A tryptophan projecting from a β-strand was the most distinctive residue of the binding site on the target, a YadA-like family protein from Providencia stuartii. The surrounding strands presented a mixture of hydrophobic side chains, serines and accessible backbone groups. The starting design, a 65-residue minibinder, laid two helices across this surface.

Target sequence: MEDIYRELEPKMSEIDKNTQQAISHNNLHIYDKIDLADKKYHKKHSENVKKLTVLREDFNKAQSENTAHFSQMEKKISKTTKQAYSGIASVAAMSNIPYAMNTRFSLGAGLGNYRNGNAVAVGAQYQIKENVNLRSSVSWNNSDSAVVGAGVAISW

Starting binder sequence: SKDEIILKAIKKVAALQKKVTKLQAEKDKAEDDEDKEKEINKEIRETAIEILKTEIEAAKELEAA

Folding the sequences together gives this model.
Amino acid sequence: MEDIYRELEPKMSEIDKNTQQAISHNNLHIYDKIDLADKKYHKKHSENVKKLTVLREDFNKAQSENTAHFSQMEKKISKTTKQAYSGIASVAAMSNIPYAMNTRFSLGAGLGNYRNGNAVAVGAQYQIKENVNLRSSVSWNNSDSAVVGAGVAISW
Amino acid sequence: SKDEIILKAIKKVAALQKKVTKLQAEKDKAEDDEDKEKEINKEIRETAIEILKTEIEAAKELEAA
């Protein structure tokens, strides 16, 4: 009975030692795989954070540029609208000059208003022949613009 | 003669109106240059005043004739 235990005890110890070495090698391999996966995840996370930061900066820059462009467009629309109203006021001023009839020369002035547009006009009408009249006028408006016009009438 | 006075005025006014049209086109090309726009506006205003002066002078010459 004791001789069997003496023979088996060294073999059981060797199996235990070999089992513990196998577990240790497998544990080291598992920890190495976990470490590699963790490093890969953190690298990808860092890359994604960097991409999101760049995207945010690009978006903010684009938004700032769009806001500036929109403001510039609003100013241009307002200026163009004022110029249109002032041009209409100029035509109103020019078309209301009360030229005299049956004279060789007539000089007149007019005023015009349309919305926030205002204008003054001066003009002359010339009878170059008994049946031929020519007129010419110029207007200045509150958009610092001038409008010019000319016309001819032949009668019979 | 009255005919000569009228024709002289028509010719001068037509030239000045053409100048106004050219100055307005130059102003449109300079839309973002405030100093240039201001200079062109001054020239336009002076040209419009010259048109009025030309017409007043024609009226005075016709009255004297």

All structures and outcomes below were predicted by a structural model and, although plausible, have not been verified by experiment. Each round altered the current lead, the best design up to that point. All substitutions were in the binder, and residues numbered above 65 belong to the target.

## Round 1: position 3

The substitution p.Asp3Asn underperformed the starting design in silico. Asp3, near the beginning of the binder's first helix, had formed a salt bridge with target Arg104, and the variant could not be placed reliably on the target. Asparagine is close to aspartate in size but has no charge, which suggested that the charge helped to hold this end of the helix.

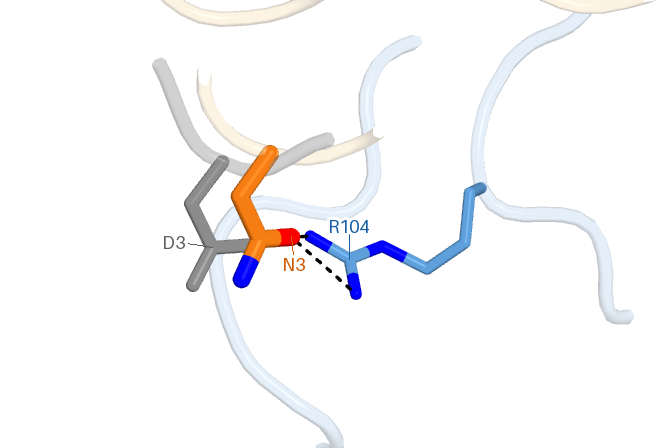
The p.Asp3Asn site beside target Arg104, with the old side chain in gray, the new one in orange and the target residue in blue. Here and below, any dashes link polar atoms that lie close in one sampled model; the text follows the consensus of the predictions, so the two can differ.

## Round 2: positions 20 and 21

The pair p.Val20Ile + p.Thr21Asp underperformed by a wide margin. In the first helix, Val20 had packed against target Val148, while Thr21 had only grazed it. No dependable binding mode emerged for the variant. A carboxylate beside a hydrophobic side chain may have been costly, as may the extra bulk at position 20, but the two effects were not separated.

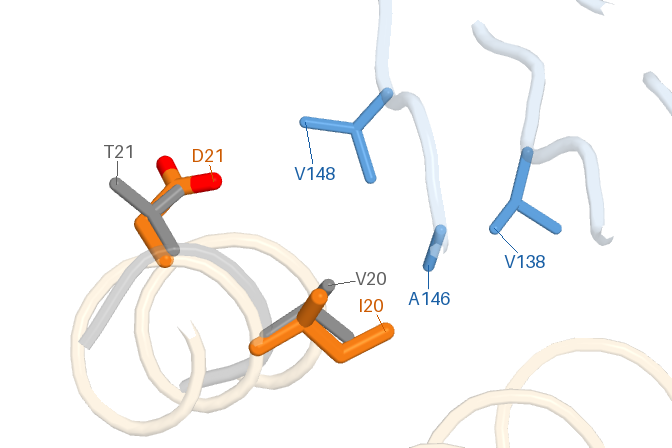
The p.Val20Ile + p.Thr21Asp variant overlaid on the earlier pose, with target Val138, Ala146 and Val148.

## Round 3: positions 24, 41 and 52

Combining p.Gln24Gly + p.Asn41Glu + p.Leu52Ile gave a design that greatly underperformed. Gln24 had hydrogen-bonded to the backbone of target Ala146, and in the second helix Asn41 and Leu52 had rested against target Asp144 and Val122, respectively. The variant's placement was uncertain. Glycine removed a hydrogen-bonding side chain and glutamate risked repulsion from Asp144, although no single substitution could be blamed.

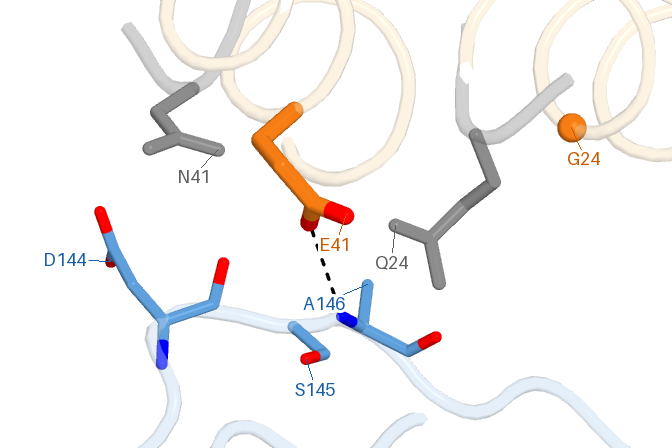
The p.Gln24Gly + p.Asn41Glu sites with target Asp144, Ser145 and Ala146.

## Round 4: positions 3, 17 and 48

With p.Asp3Phe + p.Gln17Met + p.Ala48Ser, the binder underperformed severely in silico. Asp3 had paired with target Arg104, and Ala48 had lightly touched target Val138. Gln17 had hydrogen-bonded to target Ser136 and to the backbone of Ser137 and Gly149, while lying against Val148. The model found no convincing complex, plausibly because phenylalanine and methionine could not reproduce the polar interactions they replaced.

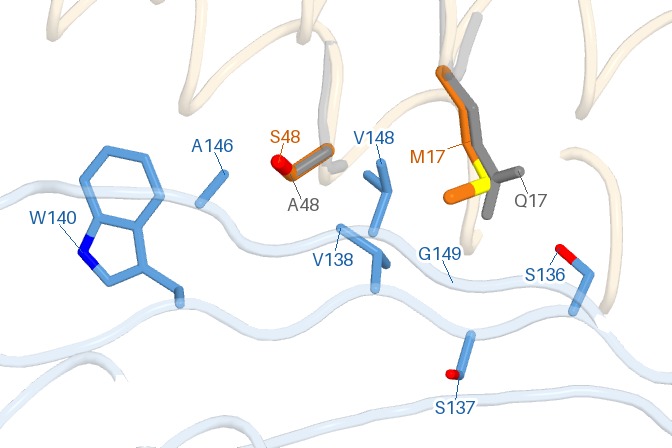
The p.Gln17Met + p.Ala48Ser sites overlaid on the earlier pose, near target Ser136, Ser137, Val138, Val148 and Gly149.

## Round 5: position 55

On its own, p.Glu55Gly heavily underperformed the starting design. Glu55, in the second helix, had packed against target Leu107 and Ala124, and without its side chain the binder had no well-defined position. Glycine probably left a gap over these strands and may also have loosened the helix.

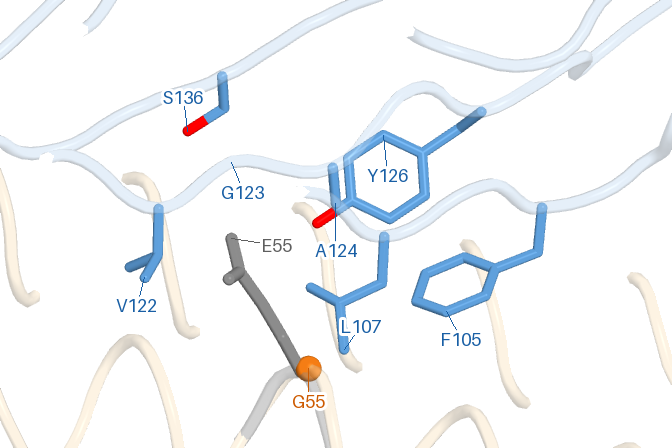
The p.Glu55Gly variant superimposed on the earlier pose, near target Leu107, Ala124, Tyr126 and Ser136.

## Round 6: position 59

The substitution p.Ala59Gly outperformed the starting design in silico and became the current lead. Ala59, late in the second helix, had packed against target Phe105, whereas glycine scarcely reached the ring. Elsewhere, binder Leu52 gained contact with target Leu107. Removing the methyl group may have let the helix settle differently against the strands, since the local loss of contact did not itself explain the gain.

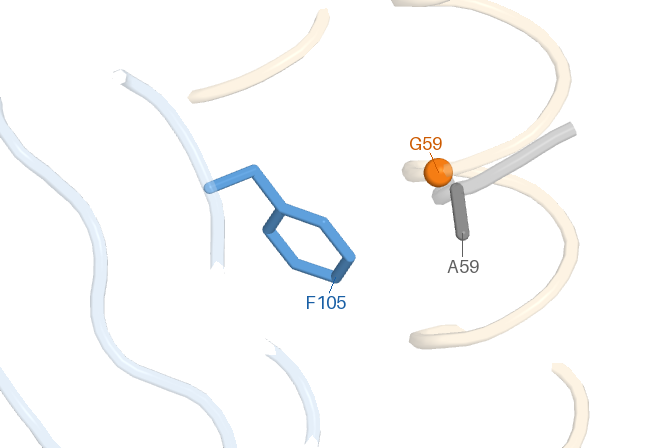
The p.Ala59Gly site beside target Phe105.

## Round 7: position 17

Introduced into the current lead, p.Gln17Ser underperformed it by a large margin. Gln17 had reached from the first helix to hydrogen-bond with target Ser136 and the Ser137 backbone, and had packed against Val148. The variant could not be positioned with confidence. Serine is also polar but was probably too short to span that gap, implying that reach mattered as well as polarity.

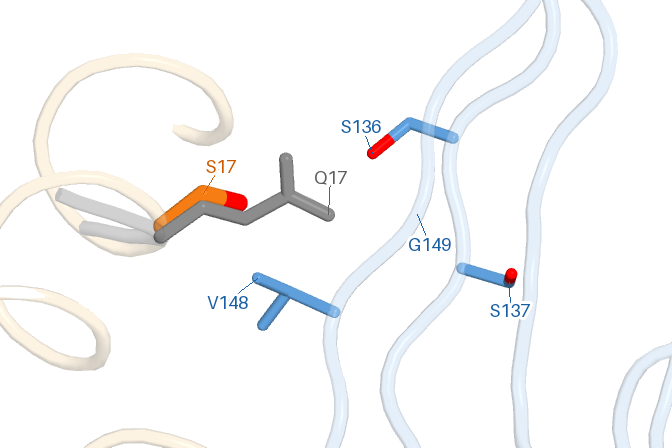
The p.Gln17Ser site with target Ser136, Ser137, Val148 and Gly149.

## Round 8: positions 24 and 48

The double substitution p.Gln24Asn + p.Ala48Gly strongly underperformed. In the current lead, Gln24 lay against target Ser145 and Ala48 made marginal contact with target Val138. Shortening both left no reliable pose. Glycine in the middle of the second helix may have destabilized it, but a contribution from the shorter amide could not be excluded.

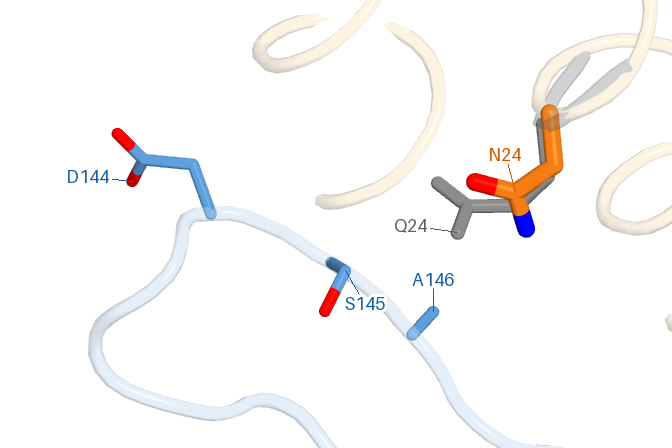
The p.Gln24Asn site overlaid on the earlier pose, with target Asp144, Ser145 and Ala146.

## Round 9: position 24

The p.Gln24Thr variant roughly matched the current lead and was not adopted. Threonine gave up the packing of Gln24 against target Ser145 and made no persistent contact of its own. Binder Lys27 gained a hydrogen bond to Ser145, while Leu52 lost its contact with target Leu107. These changes may have offset one another, and glutamine appeared dispensable here in this background.

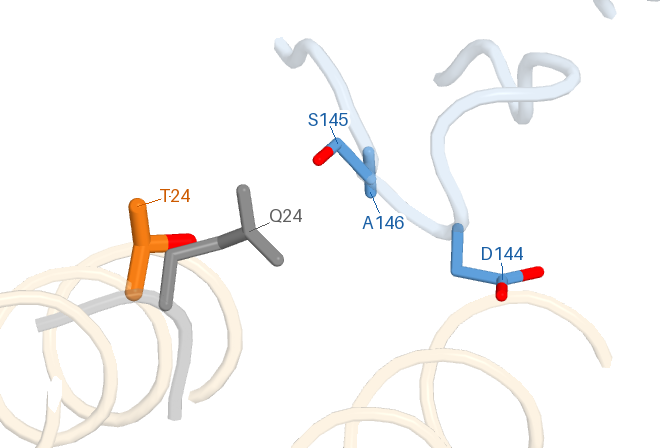
The p.Gln24Thr site with target Asp144, Ser145 and Ala146.

## Round 10: position 55

A design carrying p.Glu55Gln outperformed the current lead in silico and replaced it. Glutamine kept the packing against target Leu107 and Ala124, added contact with Gly123 and hydrogen-bonded to the Ser136 backbone, although binder Leu52 lost its contact with Leu107. A neutral amide is easier to bury than a carboxylate and can donate hydrogen bonds, which probably suited this largely uncharged patch.

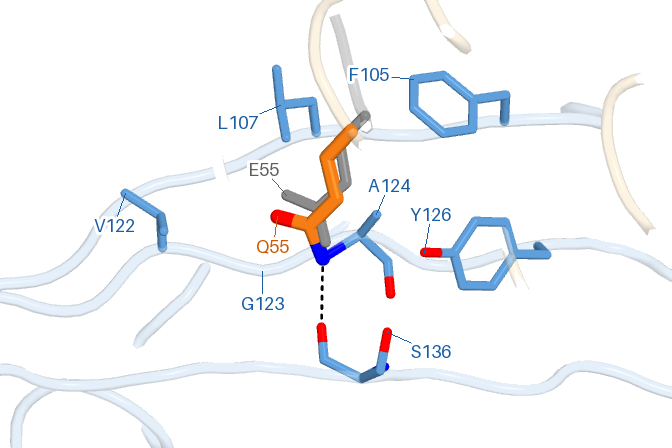
The p.Glu55Gln site among target Leu107, Gly123, Ala124, Tyr126 and Ser136.

## Round 11: position 32

With p.Asp32Gly, performance was essentially unchanged, and the current lead was retained. Neither aspartate nor glycine made a stable target contact from this position in the loop between the binder's helices. The salt bridge from binder Glu37 to target Lys79 disappeared, suggesting that this peripheral pairing contributed little.

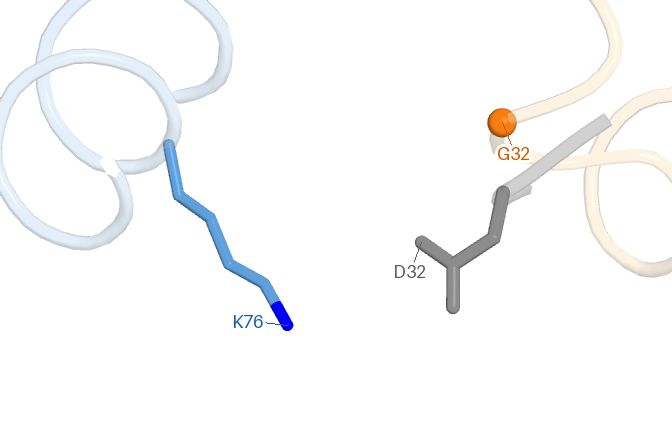
The p.Asp32Gly site with target Lys76.

## Round 12: position 6

The substitution p.Ile6Ala underperformed sharply. Ile6, in the first helix, had packed against target Arg104 and Tyr126, and alanine held neither contact. The losses extended across the interface: binder Gln24 and Gln55 lost their hydrogen bonds to the backbones of target Ala146 and Ser136, respectively, and binder Arg45 no longer lay against target Trp140. A large hydrophobic residue here therefore appeared to help seat the whole binder.

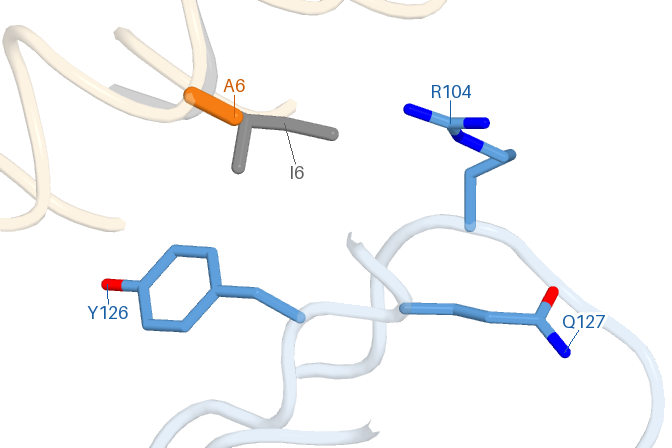
The p.Ile6Ala site with target Arg104, Tyr126 and Gln127.

## Round 13: position 58

The p.Ala58Gly design underperformed the current lead in silico. Ala58 had packed against target Phe105, which glycine only brushed. New contacts from binder Gln24 to target Ser145 and from binder Leu62 to target Arg104 evidently did not compensate. Unlike its neighbor at position 59, this methyl group seemed useful, whether for covering the ring or for stabilizing the helix.

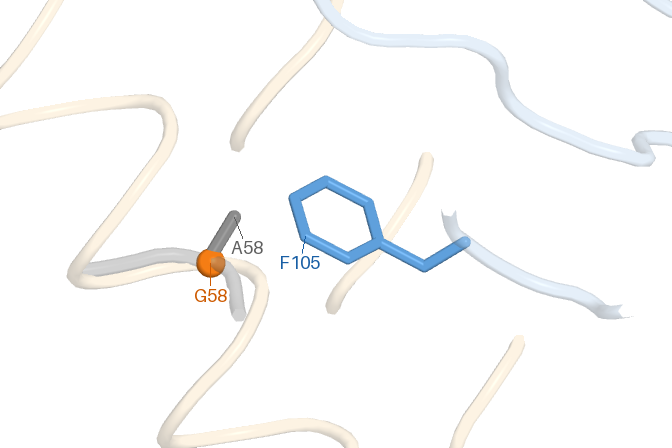
The p.Ala58Gly site beside target Phe105.

## Round 14: position 2

Making p.Lys2Arg caused the binder to underperform. Both side chains were positively charged, and both made only glancing contact with target Arg104 from the binder's amino-terminal end. The contacts did not explain the difference.

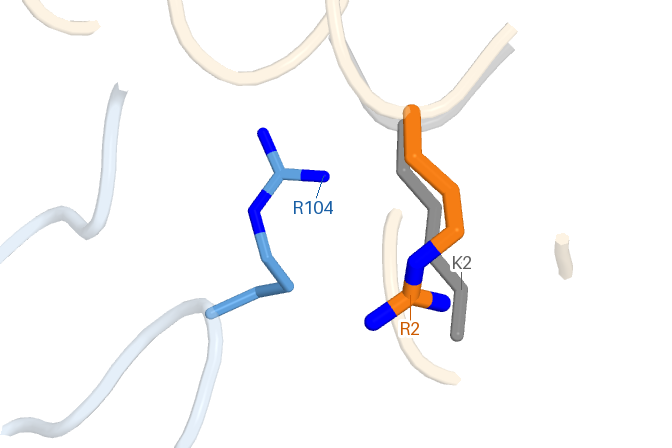
The p.Lys2Arg site beside target Arg104.

## Round 15: positions 3 and 27

Together, p.Asp3Gly + p.Lys27Arg underperformed by a wide margin. Gly3 lost the salt bridge to target Arg104 and formed no lasting contact in its place. At the other end of the first helix, Arg27 hydrogen-bonded to target Ser145, whereas lysine had engaged the Asp144 backbone. A penalty for removing the negative charge would agree with round 1, although the arginine may have added to it.

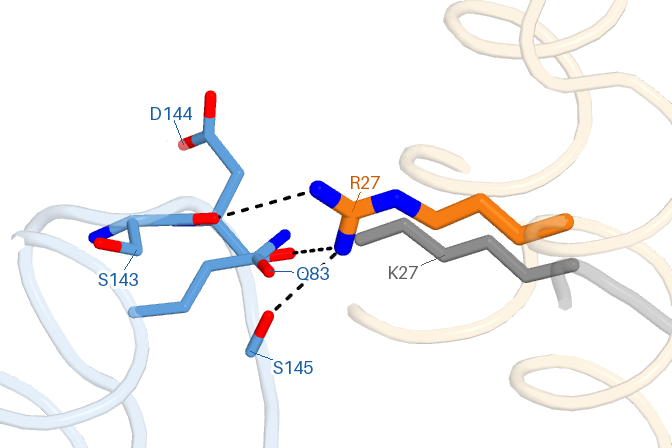
The p.Lys27Arg site with target Gln83, Ser143, Asp144 and Ser145.

## Round 16: positions 21 and 52

The pair p.Thr21Ile + p.Leu52Ile outperformed the current lead in silico, and both substitutions were carried forward. Ile21 packed against target Val148, which threonine had hardly reached, and Ile52 added target Val138 to the existing Val122 contact. Binder Gln55 gained a further hydrogen bond to target Ser136 and lost its packing against Leu107. Fuller hydrophobic coverage of the target's valines was a plausible explanation, but neither substitution was tested alone.

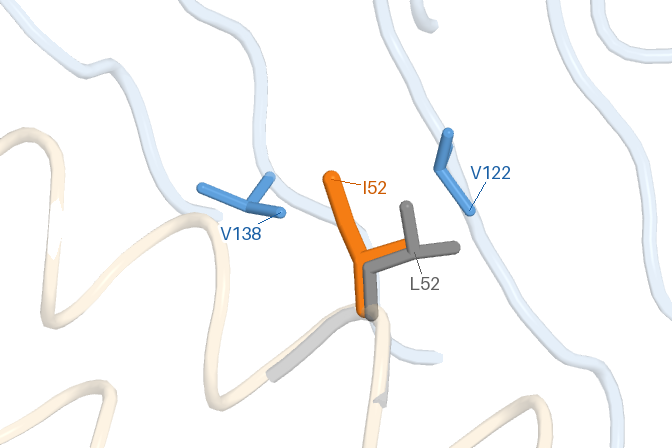
The p.Leu52Ile site with target Val122 and Val138.

## Round 17: positions 24, 27 and 55

The triple substitution p.Gln24Leu + p.Lys27Tyr + p.Gln55Leu greatly underperformed. Gln24 and Lys27 had hydrogen-bonded to the backbones of target Ala146 and Asp144, respectively, and Gln55 to both the side chain and the backbone of target Ser136. No trustworthy arrangement was obtained for the variant. Leucine side chains cannot form such bonds and tyrosine differs from lysine in shape and charge, so the combined loss of polar contacts was a likely cause.

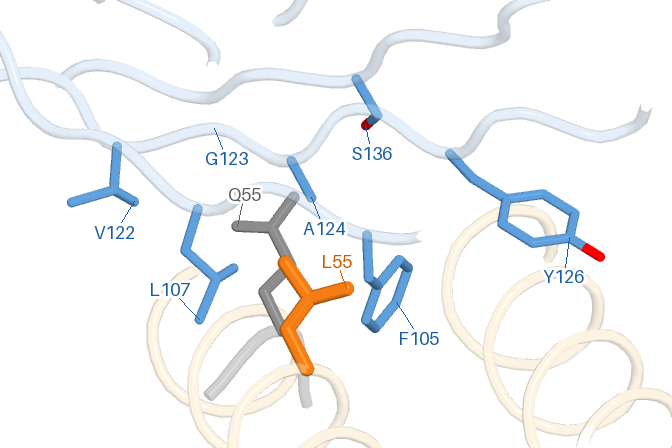
The p.Gln55Leu site among target Gly123, Ala124, Tyr126 and Ser136.

## Round 18: positions 6, 44 and 52

With p.Ile6Leu + p.Ile44Val + p.Ile52Val, the binder outperformed the current lead in silico and took its place. Leu6 kept the contact with target Tyr126 and packed against Phe105 instead of Arg104. Val44 rested against target Trp140, whereas Ile44 had only skimmed Ala146 in the preceding lead. Val52 retained target Val122 but released Val138.

Elsewhere, binder Gln55 gained a hydrogen bond to target Tyr126, and binder Ile10 lost contact with target Ile128. These changes of shape, all preserving hydrophobic character, may jointly have improved the fit around the target's aromatic residues, although their individual contributions were unresolved.

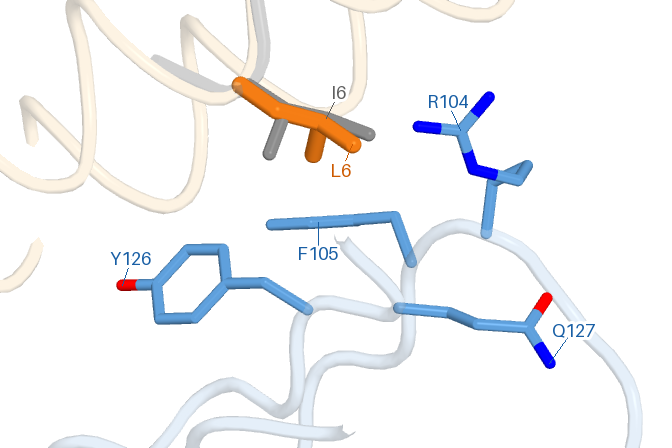
The p.Ile6Leu site with target Arg104, Phe105, Tyr126 and Gln127.

## Round 19: positions 45 and 55

The combination p.Arg45Phe + p.Gln55Ile underperformed severely. Arg45 had lain against target Trp140, while Gln55 had packed against target Gly123 and Ala124 and hydrogen-bonded to Tyr126 and Ser136. The variant's binding mode was left unresolved. Isoleucine could not supply those hydrogen bonds, echoing round 17, but phenylalanine may also have fitted poorly beside the tryptophan.

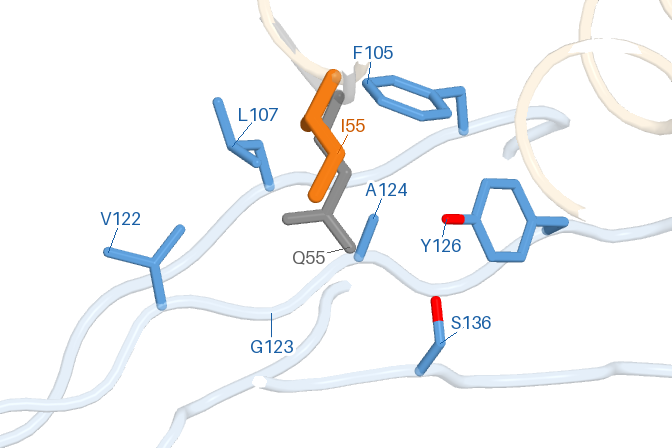
The p.Gln55Ile site superimposed on the earlier pose, near target Gly123, Ala124, Tyr126 and Ser136.

## Final design and target preferences

The best design overall came from round 18 and far outperformed the starting design in silico, with a confidently predicted interface. Relative to the start, it carried p.Ile6Leu + p.Thr21Ile + p.Ile44Val + p.Leu52Val + p.Glu55Gln + p.Ala59Gly.

Final binder sequence: SKDEILLKAIKKVAALQKKVIKLQAEKDKAEDDEDKEKEINKEVRETAIEIVKTQIEAGKELEAA

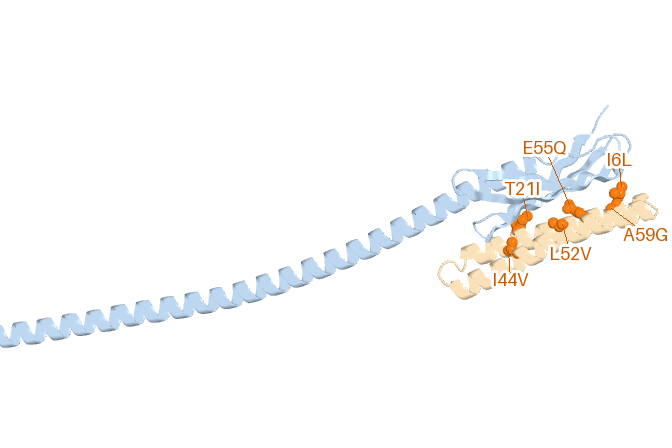
The whole final complex, with the target in pale blue, the binder in pale orange and the side chains that differ from the start as orange spheres.

The predictions favored a binder that combined hydrophobic packing with a few precisely placed polar groups. Chief among these were a negative charge at position 3, facing target Arg104, and long, neutral amides at positions 17 and 55. In the final model, Gln17 reached the backbone of target Ser137 and Gly149, and Gln55 engaged target Tyr126 and Ser136. Gln24 and Lys27 added hydrogen bonds along target Asp144 to Ala146, although threonine had been tolerated at position 24 in an earlier lead.

Around these groups, the favored side chains were mostly aliphatic: leucine at position 6 against target Phe105 and Tyr126, isoleucine at 21 against Val148, and valines at 44 and 52 against Trp140 and Val122, all introduced in combinations. Binder Ile10, Val20, Arg45, Ile51 and Leu62 contributed further packing. Beside target Phe105, the model preferred alanine at position 58 but glycine at 59.

The predictions argued against neutralizing Asp3, cutting back the side chains at positions 6, 17, 55 or 58, and placing arginine at position 2. With less certainty, because the evidence came from combined substitutions, they also disfavored acidic residues at positions 21 and 41 and hydrophobic replacements for the hydrogen-bonding glutamines.